Engineer: The target is a cyclic nucleotide-binding domain protein from Bacteroides.

Target sequence: MNKSNMENIIKGIRQYYPVSDSSLEVLFSYMKKMELPKKHLLIHGGVLDRHVYFIEKGFCRSYCLRDGEEITIWFSREGDITFAMKDLYHNQPGYEYVELLEDCELYAIRIEDLNQIYETNIEIANWGRVIHQECL

Starting nanobody, numbered sequentially along the chain: DVQLVESGGGLVQPGGSLRLSCAASGDIFRINLMGWYRQAPGKQRELVATIMRGGRTIYADSVKGRFTISRDNAKNTVYLQMNSLRPEDTAVYYCNAVVRLRDGDYDQYWGQGTLVTVSS

A model of the two together, with the target as the first chain:
Amino acid sequence: MNKSNMENIIKGIRQYYPVSDSSLEVLFSYMKKMELPKKHLLIHGGVLDRHVYFIEKGFCRSYCLRDGEEITIWFSREGDITFAMKDLYHNQPGYEYVELLEDCELYAIRIEDLNQIYETNIEIANWGRVIHQECL
Amino acid sequence: DVQLVESGGGLVQPGGSLRLSCAASGDIFRINLMGWYRQAPGKQRELVATIMRGGRTIYADSVKGRFTISRDNAKNTVYLQMNSLRPEDTAVYYCNAVVRLRDGDYDQYWGQGTLVTVSS
Repeated sequence: MNKSNMENIIKGIRQYYPVSDSSLEVLFSYMKKMELPKKHLLIHGGVLDRHVYFIEKGFCRSYCLRDGEEITIWFSREGDITFAMKDLYHNQPGYEYVELLEDCELYAIRIEDLNQIYETNIEIANWGRVIHQECL
Repeated sequence: DVQLVESGGGLVQPGGSLRLSCAASGDIFRINLMGWYRQAPGKQRELVATIMRGGRTIYADSVKGRFTISRDNAKNTVYLQMNSLRPEDTAVYYCNAVVRLRDGDYDQYWGQGTLVTVSS
């Protein structure tokens, strides 16, 4: 684990649950780092994505389309996560588009891997429980 | 299903302050975020500030440090404190609320707008 590279993600996780360094190491071992430019569409509405994205640097928004118009539904910054709601909870394509508003450094984890970690790591499972309560 | 009522607009000199209010009623439990947009004559409506469920706030670059958005959950009211006002802030200010629907889609609601004029 390289804390200097993931300081914002660690702070974001720990604001909800006191996850230890060893549990963070487990979580991070499943992640893939992504560096993507401003205006990139990270998630496309109607397309199954199956990831949760942790933001280390940058800024993004979630929006949906209604009658051809964009409705911005959320914003995410350093320390936040972003994902499509139906994708996460129902394994179905969501309505959300996620657009990068700055150049971003992201860390992606597959939902299936995250669910497996929940079964074997109590700290990550408790973090998951708290974050789902805050998002719902 | 959500009704938004703005108040607090008016005429103010440059450097002055105003506080806008937006009271929400109706199906308020599904509000995902609320915010303020503004539209000056001949321009497109632009975001000013947003407050998300959970209290996180976002500001347009042009208003950072001068405007503050806040929410009183007991009154279901969002406020925009506007300080150090400039003539460029002159616009109709609209309250916006975005709600999550039962099927996981979204819709939005707008107030009727309140005029802010900053003039010497």

Analyst: All structures and binding outcomes here are computed rather than measured.

Engineer: The first design has M52K and D107A. In the binder, CDR2's Met52 rests on target Trp74 and Phe75, and CDR3's Asp107 forms a salt bridge with target Arg66. What happens?

Analyst: It is a poorer predicted binder than the start. Lys52 keeps only Trp74, and Ala107 hardly reaches Arg66. Reduced packing at either site could be responsible.

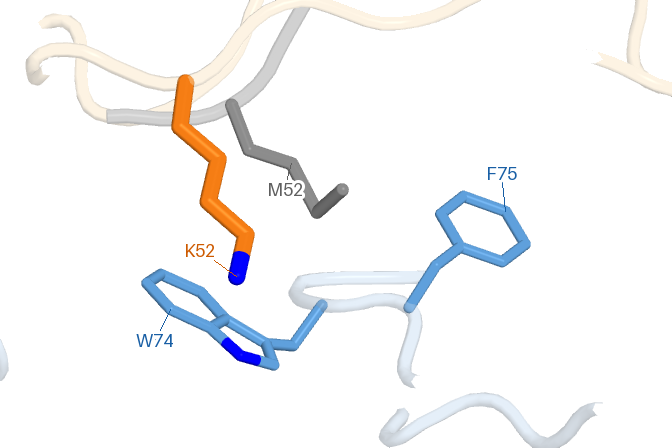
M52K beside Trp74 and Phe75, with the old side chain gray, the new one orange and target residues blue. The close-ups each come from a single predicted structure, whose polar contacts are dashed; some don't hold up in repeat predictions, and the text doesn't count them.

Engineer: What about L33R with M52I? CDR1's Leu33 touches target Ile73, next to Met52's aromatic partners.

Analyst: The modelled interaction gets weaker. Arg33 hydrogen-bonds to the backbone of target Thr72, and Ile52 touches only Trp74. Binder Asn32 and Arg53 lose their contacts, suggesting a disturbance that spreads along both loops.

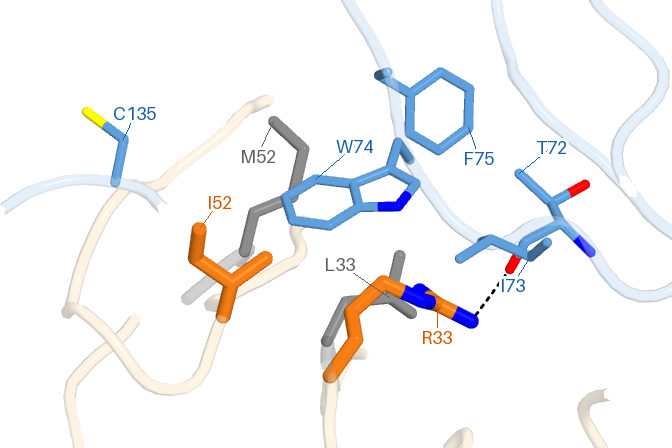
L33R and M52I near target Thr72, Ile73, Trp74 and Phe75.

Engineer: And L33I with V98M? Leu33 shares target Ile73 with CDR3's Val98, which also touches Ile71.

Analyst: This is expected to be a far weaker binder. The nanobody shifts, Ile33 has no stable contact, and Met98 keeps only Ile73. Both substitutions are hydrophobic, so shape is the likelier problem.

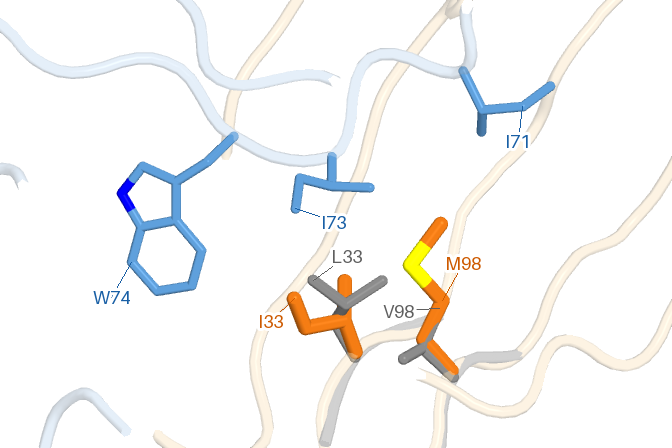
V98M and L33I near target Ile71, Ile73 and Trp74, with the old binder overlaid on the new pose.

Engineer: In CDR2, Arg53 lies against target Trp74, and Arg56 pairs with target Asp80. How do R53Y and R56D fare?

Analyst: They are predicted to be harmless, with no gain, so the start remains the running best. Tyr53 still touches Trp74, while Asp56 faces Asp80 with a like charge. That salt bridge seems dispensable here.

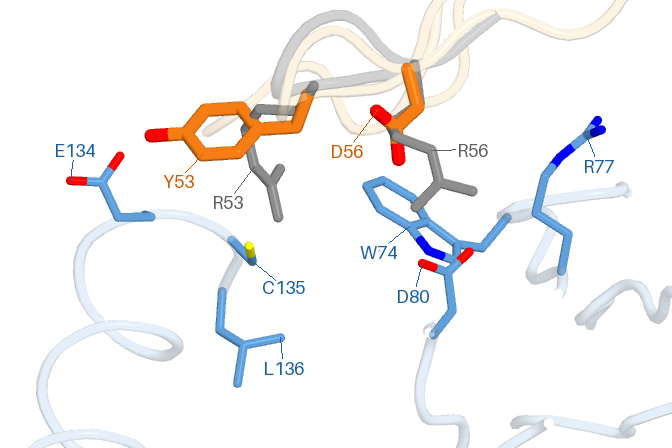
R53Y and R56D near target Trp74, Arg77 and Asp80.

Engineer: Suppose R53Y comes with Q108W, replacing a CDR3 glutamine that touches target Ile71.

Analyst: The modelled interaction gets much weaker. Trp108 spreads over target Cys64, Arg66 and Ile71, but the binder moves, Tyr53 leaves Trp74, and Asp107 loses its salt bridge. Since R53Y is tolerated alongside R56D, tryptophan's bulk is the likelier cause.

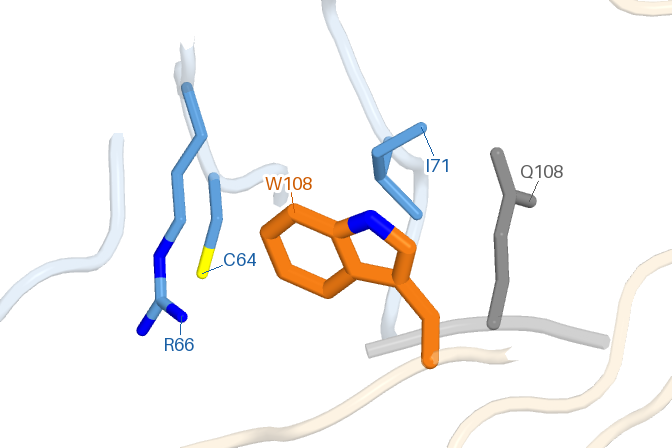
Q108W beside target Cys64, Arg66 and Ile71.

Engineer: What of Y106F and D107Y? CDR3's Tyr106 contacts target Cys64 and Ile73, and its backbone hydrogen-bonds to Arg66, Asp107's partner.

Analyst: Predicted binding is about the same, and neither is kept. Phe106 retains those contacts and adds target Tyr95, while Tyr107 hydrogen-bonds to Arg66. Neither the hydroxyl at 106 nor the charge at 107 appears essential.

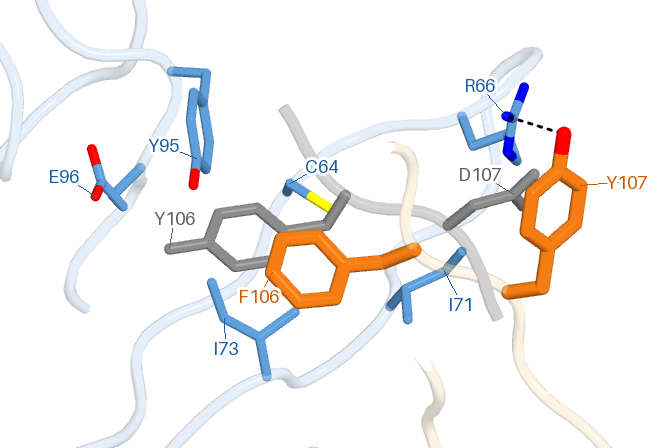
Y106F and D107Y near target Cys64, Arg66, Ile73 and Tyr95.

Engineer: L33I and Y106S both replace residues touching target Ile73. What follows?

Analyst: The pair is predicted to be harmful. Ile33 meets target Phe75 instead, Ser106 only grazes the surface, and binder Asn32 and Arg53 disengage. Serine is probably too small to replace the ring, though Ile33 may contribute.

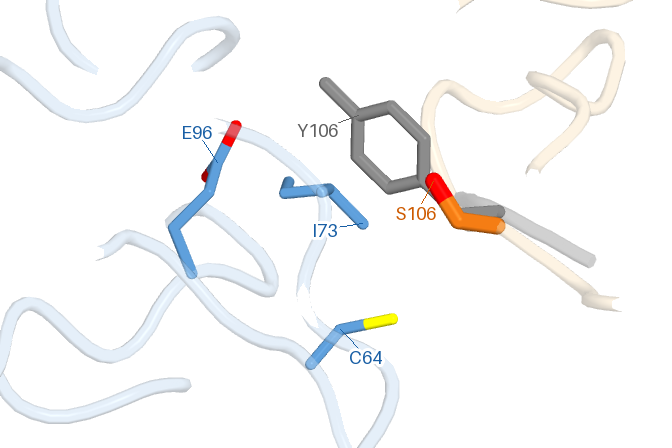
Y106S near target Cys64, Ile73 and Glu96.

Engineer: Next come L33A, M52T and I58N. Leu33 and Met52 cover target Ile73 through Phe75, and CDR2's Ile58 touches target Phe59, Phe75 and Arg77.

Analyst: That gives a poorer predicted binder, in a shifted position. Ala33 has no steady partner, Thr52 keeps Trp74, and Asn58 touches Trp74 and Phe75, hydrogen-bonding to the latter's backbone. Removing so much hydrophobic surface together may loosen the fit.

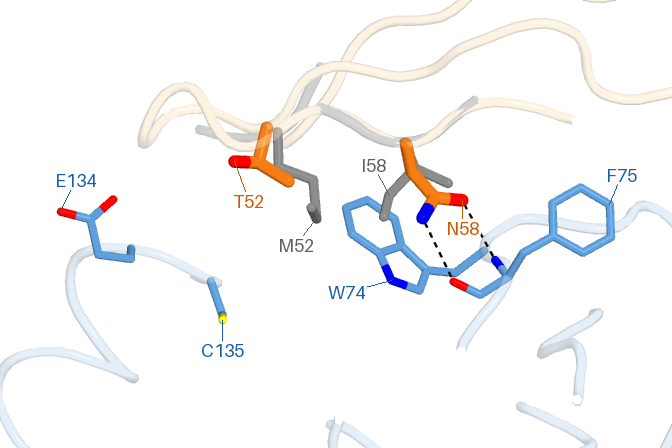
I58N and M52T near target Trp74 and Phe75, with the old binder overlaid on the new pose.

Engineer: How about G104M and Q108D in CDR3? Gly104 only brushes target Tyr95, and Gln108 rests on Ile71.

Analyst: This is a better predicted binder and becomes the running best. Met104 nestles against target Met85, Lys86, Tyr89 and His90, while Asp108 keeps Ile71. Binder Arg30, Arg53 and Arg100 gain hydrogen bonds to the target's C-terminal backbone. Methionine probably helps by covering a helical patch beyond glycine's reach, though its effect is not isolated.

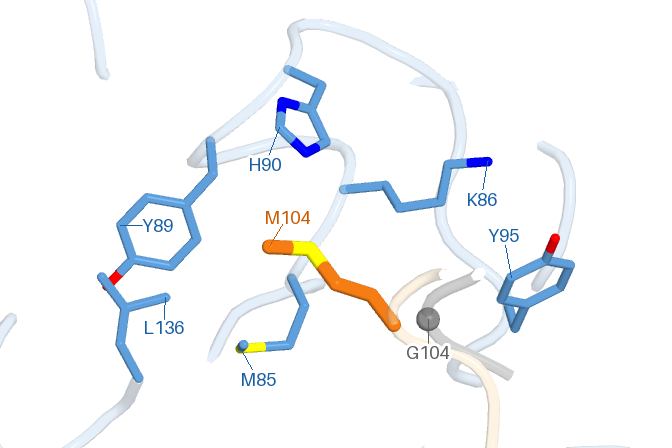
G104M among target Met85, Lys86, Tyr89 and His90.

Engineer: On that background, consider N32F, R56N and D105M. CDR1's Asn32 hydrogen-bonds to target Ile73's backbone and touches Trp74. Arg56 pairs with Asp80, and CDR3's Asp105 pairs with target Arg66 and touches Tyr95.

Analyst: The modelled interaction weakens. Phe32 keeps only Trp74, Met105 keeps only Tyr95, and Asn56 hydrogen-bonds to target Tyr16. The lost polar contacts may outweigh that new bond.

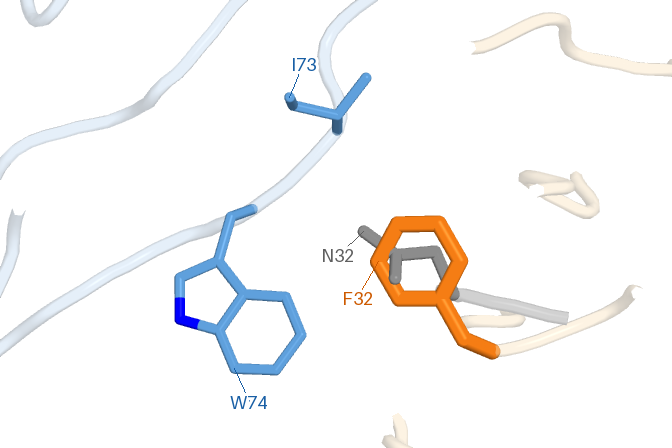
N32F beside target Ile73 and Trp74.

Engineer: And M52N with I58N? Met52 lies on target Trp74 and Phe75, Ile58 on Phe59 and Phe75.

Analyst: Expected binding hardly changes, so the running best stands. Asn52 keeps Trp74, and Asn58 keeps both phenylalanines while hydrogen-bonding to target Arg77. Both positions apparently accept polar side chains.

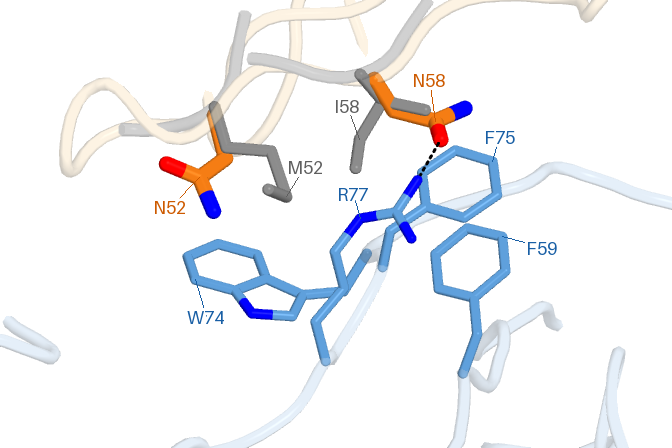
I58N and M52N near target Phe59, Trp74, Phe75 and Arg77.

Engineer: What do L33V and M52Y do, where Leu33 meets target Ile73 and Met52 meets Trp74 and Phe75?

Analyst: They are predicted to be harmless but no improvement, and are not kept. Both new residues touch Trp74, and Tyr52 hydrogen-bonds to Phe75's backbone. That bond and a salt bridge from framework Asp61 to target Arg77 may offset the loss of Asn32's contacts.

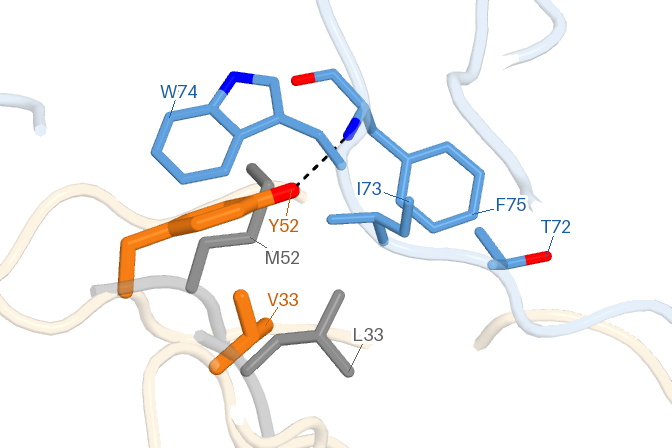
M52Y and L33V near target Ile73, Trp74 and Phe75.

Engineer: Now D103L and Y106R. CDR3's Asp103 pairs with target Lys86 and hydrogen-bonds to Tyr95. Tyr106 contacts target Cys64, Arg66, Ile73 and Glu96.

Analyst: The result is a far poorer predicted binder. It cannot be placed reliably on the target, so there are no new contacts to explain why. Losing an acid and adding a base near Lys86 and Arg66 could be unfavorable.

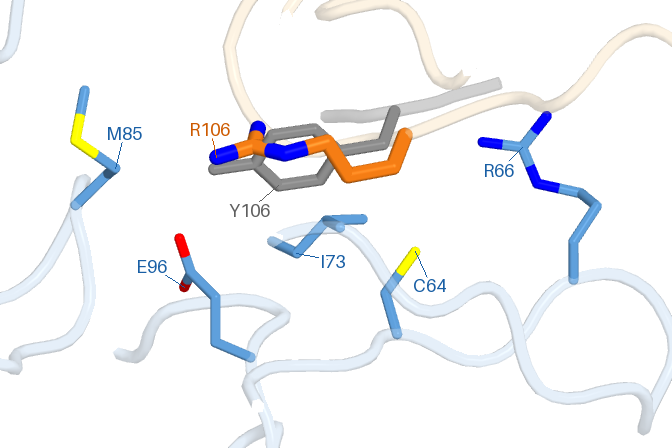
Y106R overlaid on the earlier design's pose, near target Cys64, Arg66, Ile73 and Glu96.

Engineer: What if that tyrosine takes Y106F, while D107T replaces the aspartate paired with target Arg66?

Analyst: The modelled interaction gets stronger, and both join the running best. Phe106 keeps Ile73 and its backbone bond to Arg66, Thr107 leans on Arg66, and binder Asp103 adds packing against Lys86. Y106F gives no gain with D107Y, so threonine or the changed background may matter; the contacts don't settle it.

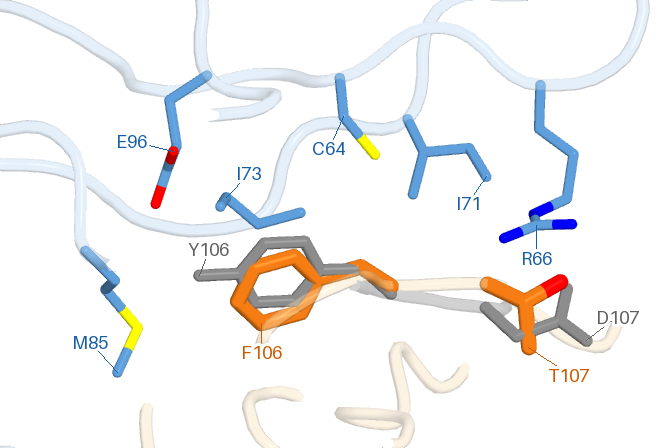
Y106F and D107T near target Cys64, Arg66, Ile73 and Met85.

Engineer: How about G54R and V98I? CDR2's Gly54 has no stable contact, and Val98 touches target Ile71 and Ile73.

Analyst: This is expected to be a weaker binder. Arg54 reaches target Glu134 and Gln133's backbone, but Ile98 loses Ile71, and binder Asn32 loses its hydrogen bond. The larger residue at 98 may disturb a close fit.

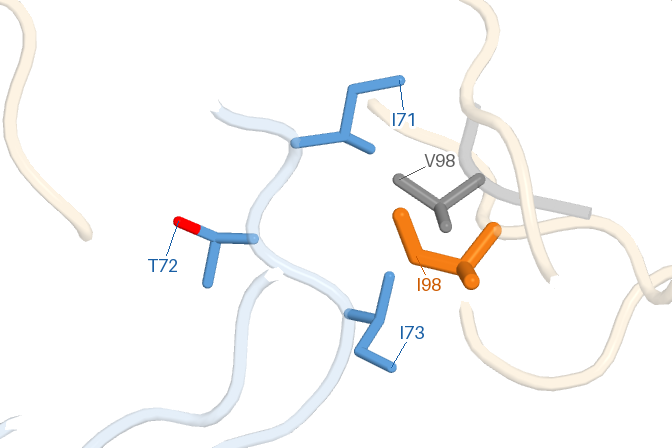
V98I beside target Ile71, Thr72 and Ile73.

Engineer: And V98I with R56K and I58F? Arg56 pairs with target Asp80 near Arg77, and Ile58 touches Phe59 and Phe75.

Analyst: Together they are predicted to be very harmful. Lys56 keeps the salt bridge and Phe58 its packing, while Ile98 again loses Ile71 and Asn32 its bond. Suspicion falls on V98I, although these contacts don't explain the size of the drop.

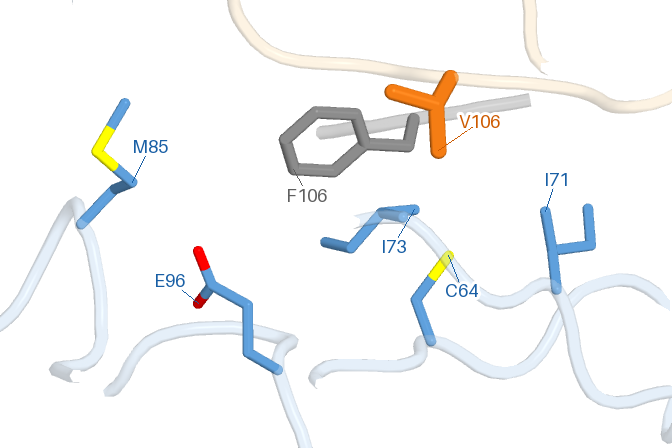
I58F and R56K near target Phe59, Phe75, Arg77 and Asp80.

Engineer: Binder Leu33 and Phe106 both touch target Ile73. What happens with L33F and F106V?

Analyst: The design is expected to be a much weaker binder, with no dependable placement. Crowding at 33 or a gap at 106 is plausible, but remains a guess.

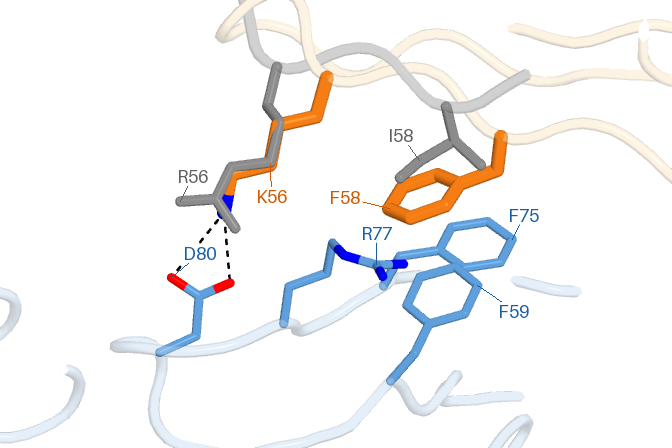
F106V near target Cys64, Ile71, Ile73 and Met85.

Engineer: Consider M52S, G54R and R100K. Met52 touches target Trp74 and Phe75, Gly54 has no steady partner, and CDR3's Arg100 contacts target Met85 and Cys135's backbone.

Analyst: This is a better predicted binder, and all three are kept. Ser52 retains Trp74, while Lys100 only skims target Cys135 and Leu136. Arg54 hydrogen-bonds to Gln133's backbone and forms a salt bridge with Glu134. That bridge, absent when G54R accompanies V98I, may outweigh the contacts lost at binder positions 32, 33 and 100.

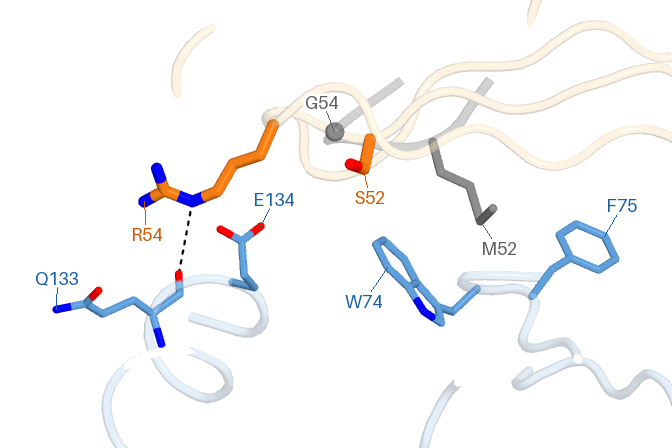
M52S and G54R near target Trp74, Phe75, Gln133 and Glu134.

Engineer: Which design is best overall?

Analyst: That one, a far better predicted binder than the start, with a confidently modelled interface. It carries M52S, G54R, R100K, G104M, Y106F, D107T and Q108D.

Its sequence: DVQLVESGGGLVQPGGSLRLSCAASGDIFRINLMGWYRQAPGKQRELVATISRRGRTIYADSVKGRFTISRDNAKNTVYLQMNSLRPEDTAVYYCNAVVKLRDMDFTDYWGQGTLVTVSS

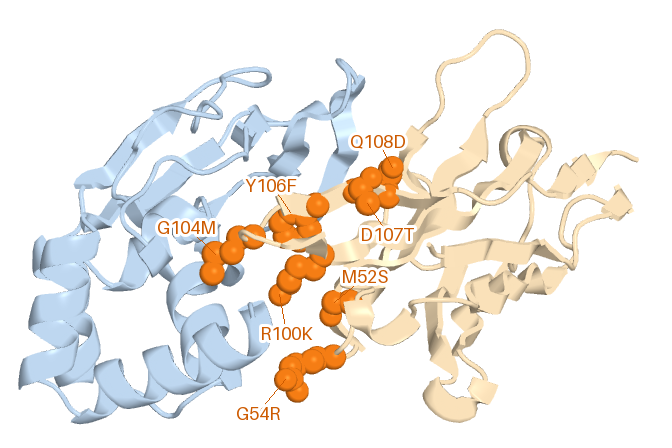
The final complex, with the target pale blue, the binder pale orange and side chains that differ from the start as orange spheres.

Engineer: So what does this target want from a binder?

Analyst: The predictions favor closely fitted hydrophobic contact along the target strand from Ile71 to Phe75, using binder Leu33, Val98 and an aromatic ring at 106, supported by Leu47, Thr50 and Ile58. Around that core, they favor methionine at 104 against the helical patch and complementary charges: binder Asp103, Asp105 and Arg54 facing target Lys86, Arg66 and Glu134, respectively. Binder position 52 accepts varied side chains, 58 tolerates asparagine, and 107 needs no charge.

They disfavor enlarging Val98, removing the ring at 106 and placing tryptophan at 108. Among designs replacing Leu33, only the one with valine holds level. Because the substitutions come in groups, each single-position preference is an inference.